The target was a DUF98 domain-containing protein from Actinomycetes.

Target sequence: MTPAEKSRSDLADLPQDLDVVGRLVLTTDGTVTPMLEQIVGESIVTARIDQHYTEGDHRTHDLLRVPAGERLLSRSLNLVGARSAAVYARAQSVAIPRALPPPLLHGLLRTREPIGAMLRRQKIETFREILGYEAGGEPQNRWVSRTYRIFIGGVPALLINERFTTSCLNRSSS

Starting binder sequence: MTEEERKYAEMKAFMEKLLEEYAPQLTPEQLEELRETLEEVIELMYFYDEESENIMKQLVKVILNQ

Predicted complex (target, then binder):
């Protein structure tokens, strides 16, 4: 058995305990924020943005097809309800600055806008490839996440992990 | 001086050349934004090559077209 196959087995499968809404959110190759807004019934804003340069690690560089030492732009943020302040999701991304169209690079450096919203506003054509899913947390505070790459111009440009609380994805049955 | 330090200095020099060249076409606010943006880009793009120069030139256009 190979280390790569062993290390990736749990990330490939969609968690089985999601209702149809959660399954749609996690499997879409589109932007999640508009879907969340419809599900929760309020506008979603960004909070607690942390952005810094990183040299990444070997796995990140392999997934992004960049040489060792390439600096990456690391960004993390929460997606929160504008009215409720509830935290619905946490997004973490690493971007290859040289692979970004300059207007997108500028937006990442100068604004607090989510990456998906910038791509949509700037009309940047992308291919999104889901690499896998993960679930975890305590029974009363379960989360589910997905990891995917965004290709721009046929090359990998971003690696993104989005973690959602299971409660925001599953509709209440009672 | 390491090769990476030399390339960093070259990128800084190219940035200053761009700022000087476009300063008459920019407001003080745009010039400040451009400097800040290019300085961050230089920290992200430690390699100096023709692509680095093209990226910086296109960022000037992004700011000019705001």
């Amino acid at each position: 058995m190979t280390p790569a196959e062993k290390s990736r087995s749990d990330l490939a499968d969609l968690p089985q305990d999601l209702d149809v809404v959660g399954r749609l959110v996690l499997t879409t190759d589109g932007t999640v924020t508009p879907m969340l807004e419809q599900i929760v019934g309020e506008s979603i804003v960004t909070a607690r943005i942390d952005q810094h340069y990183t040299e990444g690690d070997h796995r990140t560089h392999d997934l992004l097809r960049v040489p060792a030492g390439e600096r990456l732009l690391s960004r993390s943020l929460n997606l929160v309800g504008a009215r409720s302040a509830a935290v619905y999701a946490r997004a973490q991304s690493v971007a290859i600055p040289r692979a970004l169209p300059p207007p997108l690079l500028h937006g990442l450096l100068r604004t607090r806008e989510p990456i998906g919203a910038m791509l949509r506003r700037q009309k940047i054509e992308t291919f999104r490839e889901i690499l896998g899913y993960e679930a975890g947390g305590e029974p009363q505070n379960r989360w589910v996440s997905r990891t995917y790459r965004i290709f721009i111009g046929g090359v990998p440009a971003l690696l993104i992990n989005e973690r959602f609380t299971t409660s925001c994805l599953n509709r209440s049955s009672s | 001086m390491t090769e990476e330090e030399r390339k960093y200095a070259e990128m800084k020099a190219f940035m200053e050349k761009l700022l000087e060249e476009y300063a008459p076409q920019l407001t003080p606010e745009q010039l400040e934004e451009l400097r800040e943006t290019l300085e961050e880009v230089i920290e992200l793009m430690y390699f100096y090559d023709e692509e680095s120069e093209n990226i910086m030139k296109q960022l000037v256009k992004v700011i000019l077209n705001q």

All structures and binding effects described here came from computation, not experiment.

The first mutant, D49W with V62F, was predicted to bind far worse than the starting design, which stayed the baseline. The binder's loop residue D49 had formed a salt bridge with target R98, while V62, in helix 3, had rested against target P102, P103 and H106. The mutant could not be placed reliably on the target, and either the lost charge or the added bulk might have been responsible.

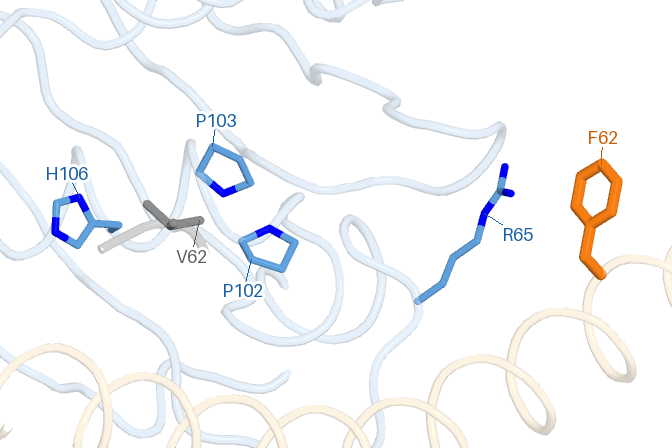
V62F overlaid on the baseline pose near target P102, P103 and H106, with the old side chain gray, the new one orange and target residues blue. Only one of the repeated predictions is pictured each time, with dashes for its possible hydrogen bonds; only those that persist from model to model count as bonds in the text.

V41G, in helix 2, was predicted to impair binding. V41 had only grazed target L105 and L109, yet the mutant had no dependable binding mode. Glycine may have loosened the helix or left a hydrophobic gap.

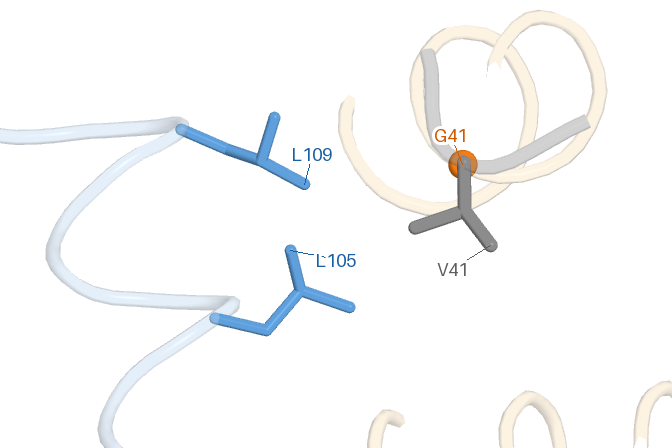
V41G beside target L105 and L109.

D49Q with L59H was a much poorer predicted binder. Glutamine removed the charge that paired with target R98, and histidine put a polar ring where L59, in helix 3, had lain against target P102 and H106. The modelled complex was too uncertain to show which mattered.

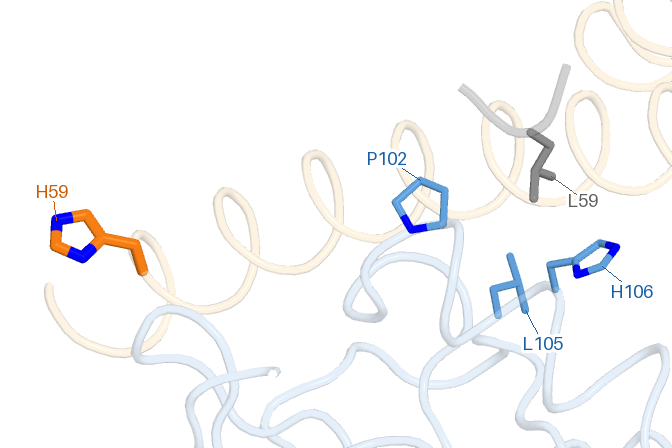
L59H overlaid on the baseline pose near target P102, L105 and H106.

M45Q, in helix 2, left predicted binding about the same and was not kept. Methionine had leaned on target P97 and R98, whereas glutamine made no lasting contact. Binder Y46 gained a hydrogen bond to the backbone of target G69, which perhaps offset the loss.

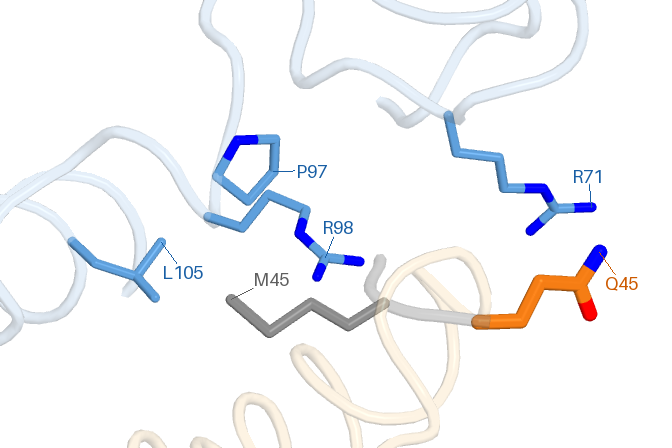
M45Q near target R71, P97, R98 and L105.

E33K with E51D was far inferior by the score. E33, in helix 2, had hydrogen-bonded to target H106, and E51, in helix 3, had lain along target R98. No reliable pose emerged. A positive charge near target R110 could have been unfavorable, as could the shorter reach of aspartate.

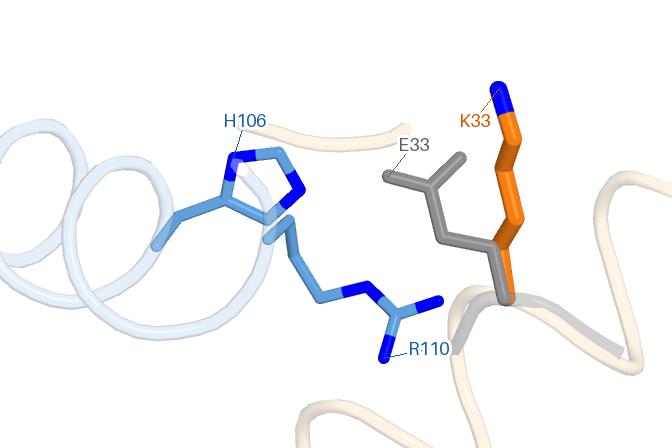
E33K overlaid on the baseline pose near target H106 and R110.

Combining E33Q with F47K was predicted to impair binding severely, and left the binder's placement uncertain. Glutamine neutralized the partner of target H106, while lysine replaced a loop residue that had only brushed target E70 and R98. Both changes made the binder more positive, probably a poor match for this arginine-rich site.

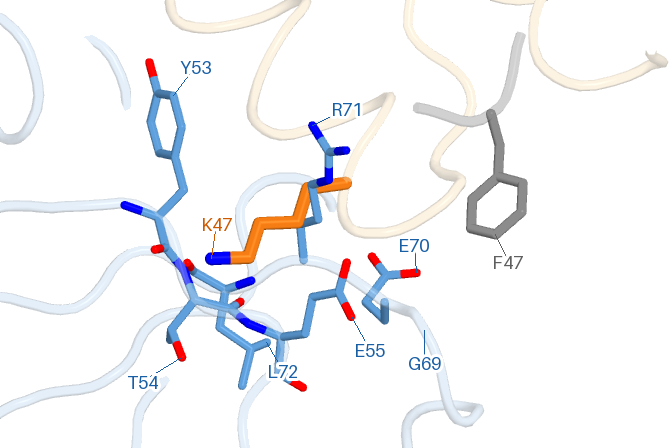
F47K overlaid on the baseline pose near target E70, R71 and L72.

D49Y was predicted to bind far worse. It gave no trustworthy pose, but as a single change it showed that position 49 was sensitive in its own right. The likely reason was that tyrosine could not replace aspartate's salt bridge to target R98.

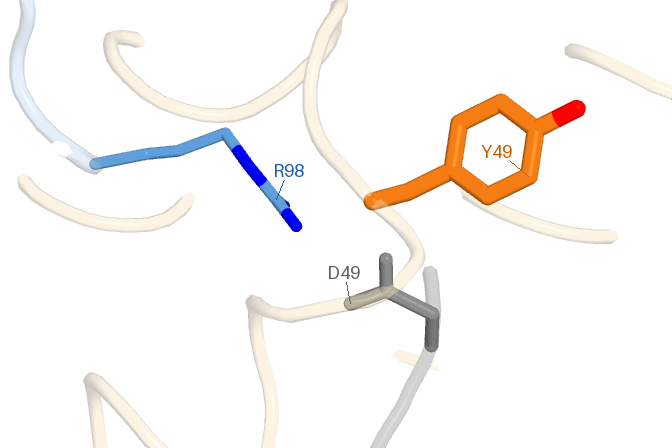
D49Y overlaid on the baseline pose near target R98.

Q58F, in helix 3, gave a much poorer predicted binder. Glutamine had sat against target P102. Although aromatic rings often stack well on proline, this mutant had no convincing pose, suggesting that the spot did not suit a bulky hydrophobic group.

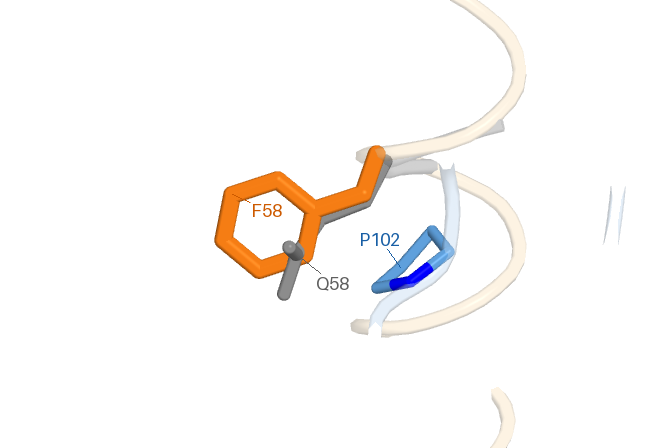
Q58F beside target P102.

Together, E51R and Q66N were predicted to impair binding greatly. Arginine brought a like charge to a position that had touched target R98, and asparagine shortened the binder's last residue, which had hydrogen-bonded to target H106. Repulsion was plausible, but the uncertain complex could not confirm it.

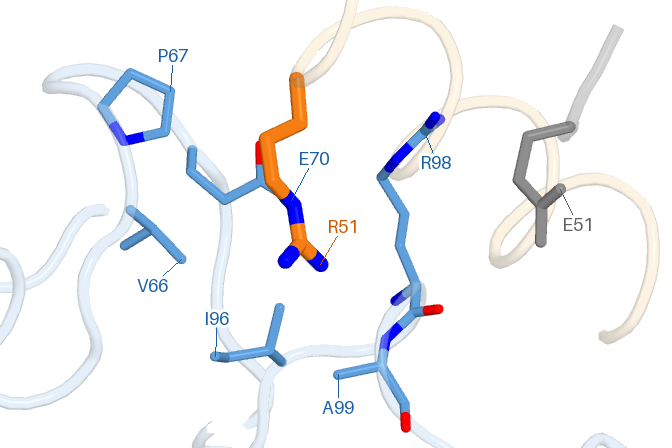
E51R overlaid on the baseline pose near target E70, I96, R98 and A99.

L44A with D49L was far inferior by the score and could not be positioned with confidence. L44, in helix 2, had nestled against target Y53, L73 and P97, and alanine probably left much of that space empty. Removing the charge that faced target R98 might also have been enough.

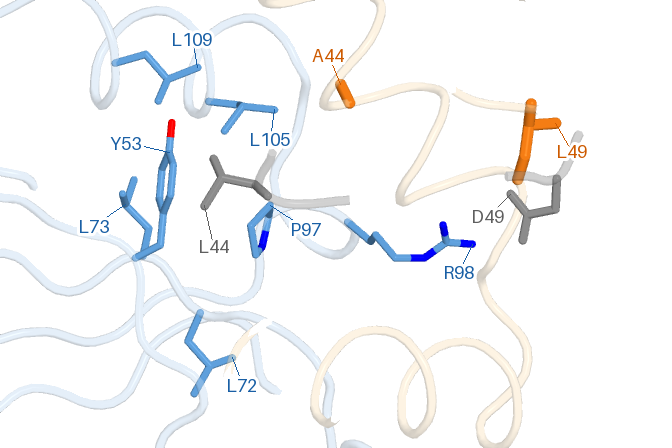
L44A and D49L overlaid on the baseline pose near target Y53, L73, P97 and R98.

L44T with Y46F was predicted to bind much worse. Threonine offered a smaller, more polar group to the patch around target Y53 and P97, while phenylalanine removed the hydroxyl from a loop residue that had rested on target R71. Without a credible pose, the effects could not be separated.

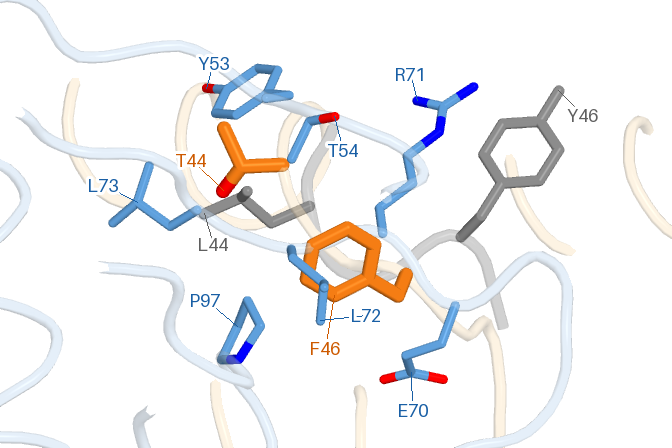
L44T and Y46F overlaid on the baseline pose near target Y53, R71, L73 and P97.

L44M with I55F was a poorer predicted binder. I55, in helix 3, had lain against target R98. Both replacements were hydrophobic, yet the binding mode became uncertain, hinting that shape mattered at one or both positions.

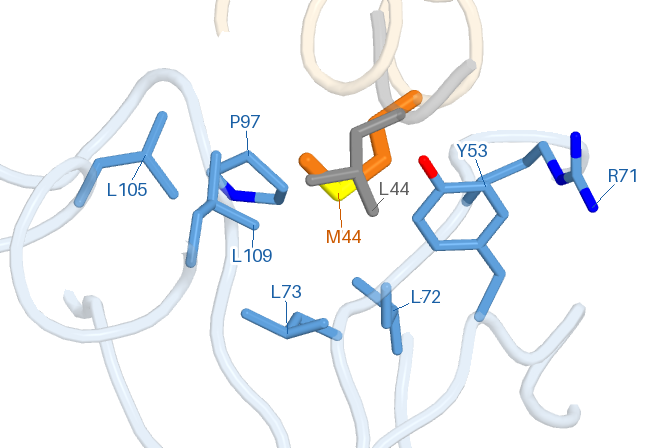
L44M among target Y53, R71, L73, P97, L105 and L109.

L44Y was predicted to impair binding heavily, with no well-defined pose. Tyrosine was probably too large for the space by target Y53, L73 and P97. Together with the earlier mutants, this suggested a close fit around leucine.

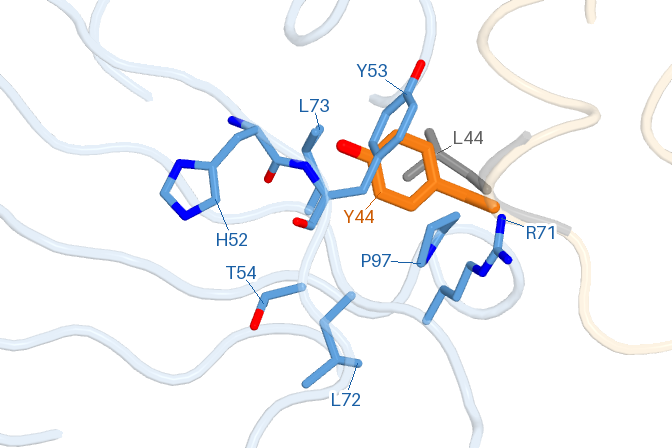
L44Y overlaid on the baseline pose near target Y53, R71, L73 and P97.

E40D, in helix 2, was predicted to improve binding greatly and became the baseline. Glutamate had made a backbone hydrogen bond to target Y53 and touched L109. Aspartate also hydrogen-bonded to Y53 and touched L109, but added packing against Y53 and a salt bridge with target R110. The shorter side chain apparently held the same charge in a better place.

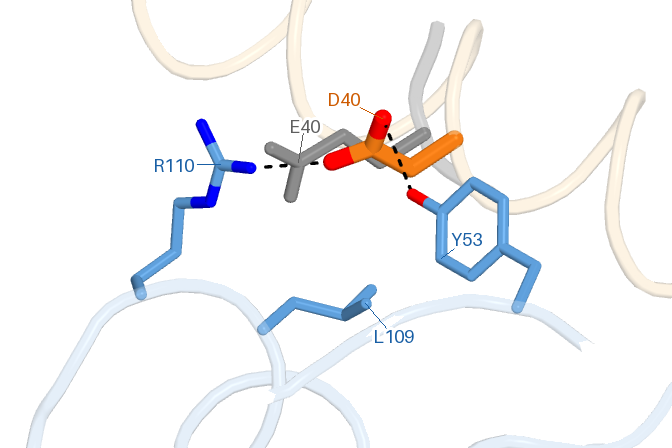
E40D among target Y53, L109 and R110.

M45F with F47T was superior by the score, and both changes were carried forward. In the baseline, M45 had touched only target R98, whereas F45 also covered P97. T47 gave up a faint contact with R98, and binder D40 stopped packing against target Y53. A ring lying over proline and arginine could explain the gain, though neither change was tested alone.

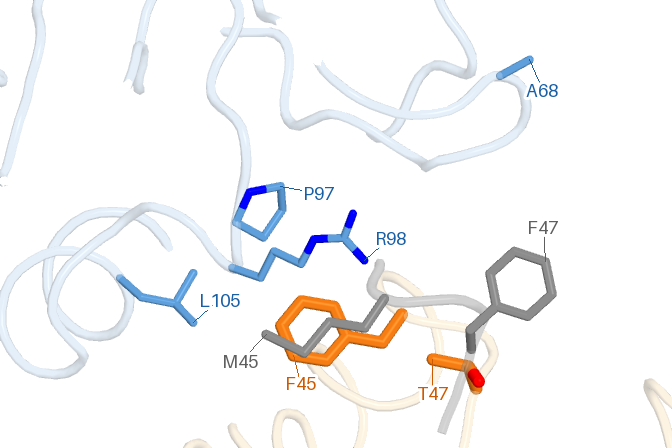
M45F and F47T near target A68, P97, R98 and L105.

I63Q, in helix 3, was predicted to bind worse. Isoleucine had sat firmly against target H106, which glutamine only skimmed. Binder E33 and D40 gained packing on target R110 and Y53, respectively, but this apparently did not make up for the lost nonpolar contact.

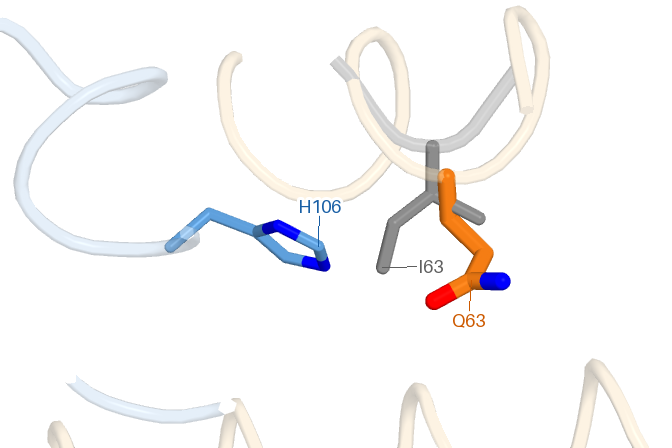
I63Q beside target H106.

K17E with Q58E was a better predicted binder and became the baseline. Position 17, in helix 1, had no persistent target contact before or after, and E58 met target P102 as glutamine had. Binder D40 regained its packing on target Y53. These contacts explained little, although the added negative charge may have complemented the target's arginines.

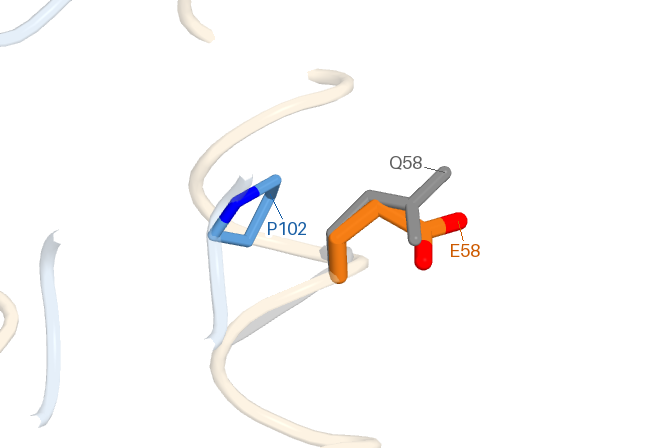
Q58E beside target P102.

I55K was inferior by the score. Lysine traded isoleucine's packing on target R98 for hydrogen bonds to the backbone of R98 and L100, plus contact with P102 and L105. The new interactions may not have repaid the cost of partly burying a positive charge near an arginine.

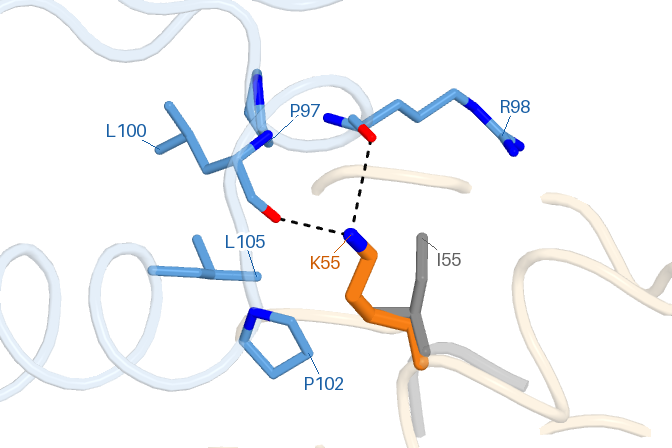
I55K among target R98, L100, P102 and L105.

L44M with I55L was predicted to bind far worse. M44 still touched target Y53 and P97 and reached L105 and L109, but lost leucine's packing and backbone-to-backbone hydrogen bond with R71. L55 moved from target R98 to P102 and L105. Binder D40 and E43 no longer packed against target Y53, and E43 lost its salt bridge with R71. The pair seemed to shift the binder away from the Y53 and R71 side of the site.

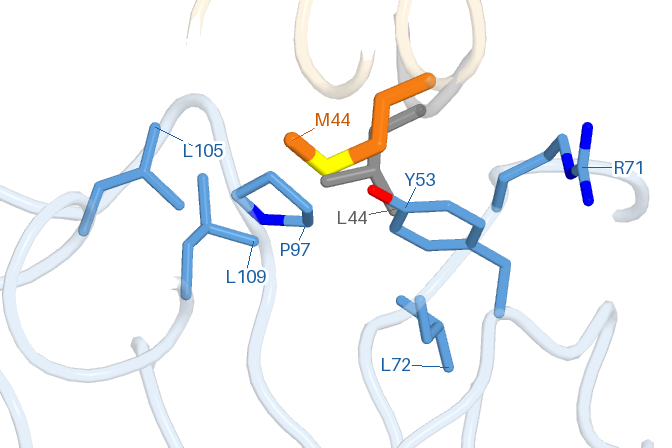
L44M among target Y53, R71, P97, L105 and L109.

The best design overall carried K17E, E40D, M45F, F47T and Q58E. It was predicted to bind far better than the start, with a confidently modelled interface.

Final binder sequence: MTEEERKYAEMKAFMEELLEEYAPQLTPEQLEELRETLEDVIELFYTYDEESENIMKELVKVILNQ

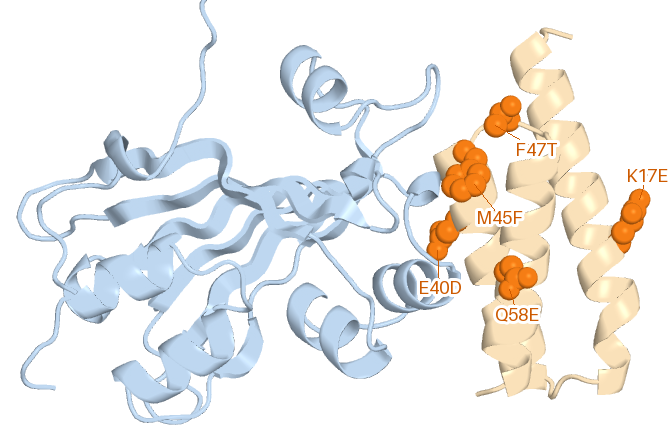
The final complex, with the target pale blue, the binder pale orange and side chains that differ from the start as orange spheres.

For this target, the predictions favored acidic side chains around a closely fitted hydrophobic center. In the final model, binder E36 and D40 paired with target R110, E43 with R71, and D49 and E51 with R98, while E33 hydrogen-bonded to H106. Aspartate at binder position 40, which also engaged target Y53, gave the clearest gain. The preferred center had L44 against target Y53, R71 and P97, F45 over P97 and R98, and I55 on R98. Further along helix 3, nonpolar L59, V62 and I63 covered the target surface formed by P102, P103 and H106, with E58 beside P102.

The predictions argued against replacing binder L44 or D49, adding positive charge near the target's arginines, or placing glycine at 41, phenylalanine at 58 or glutamine at 63. The evidence on L59, V62, E33 and E51 was weaker, because they were changed only in pairs.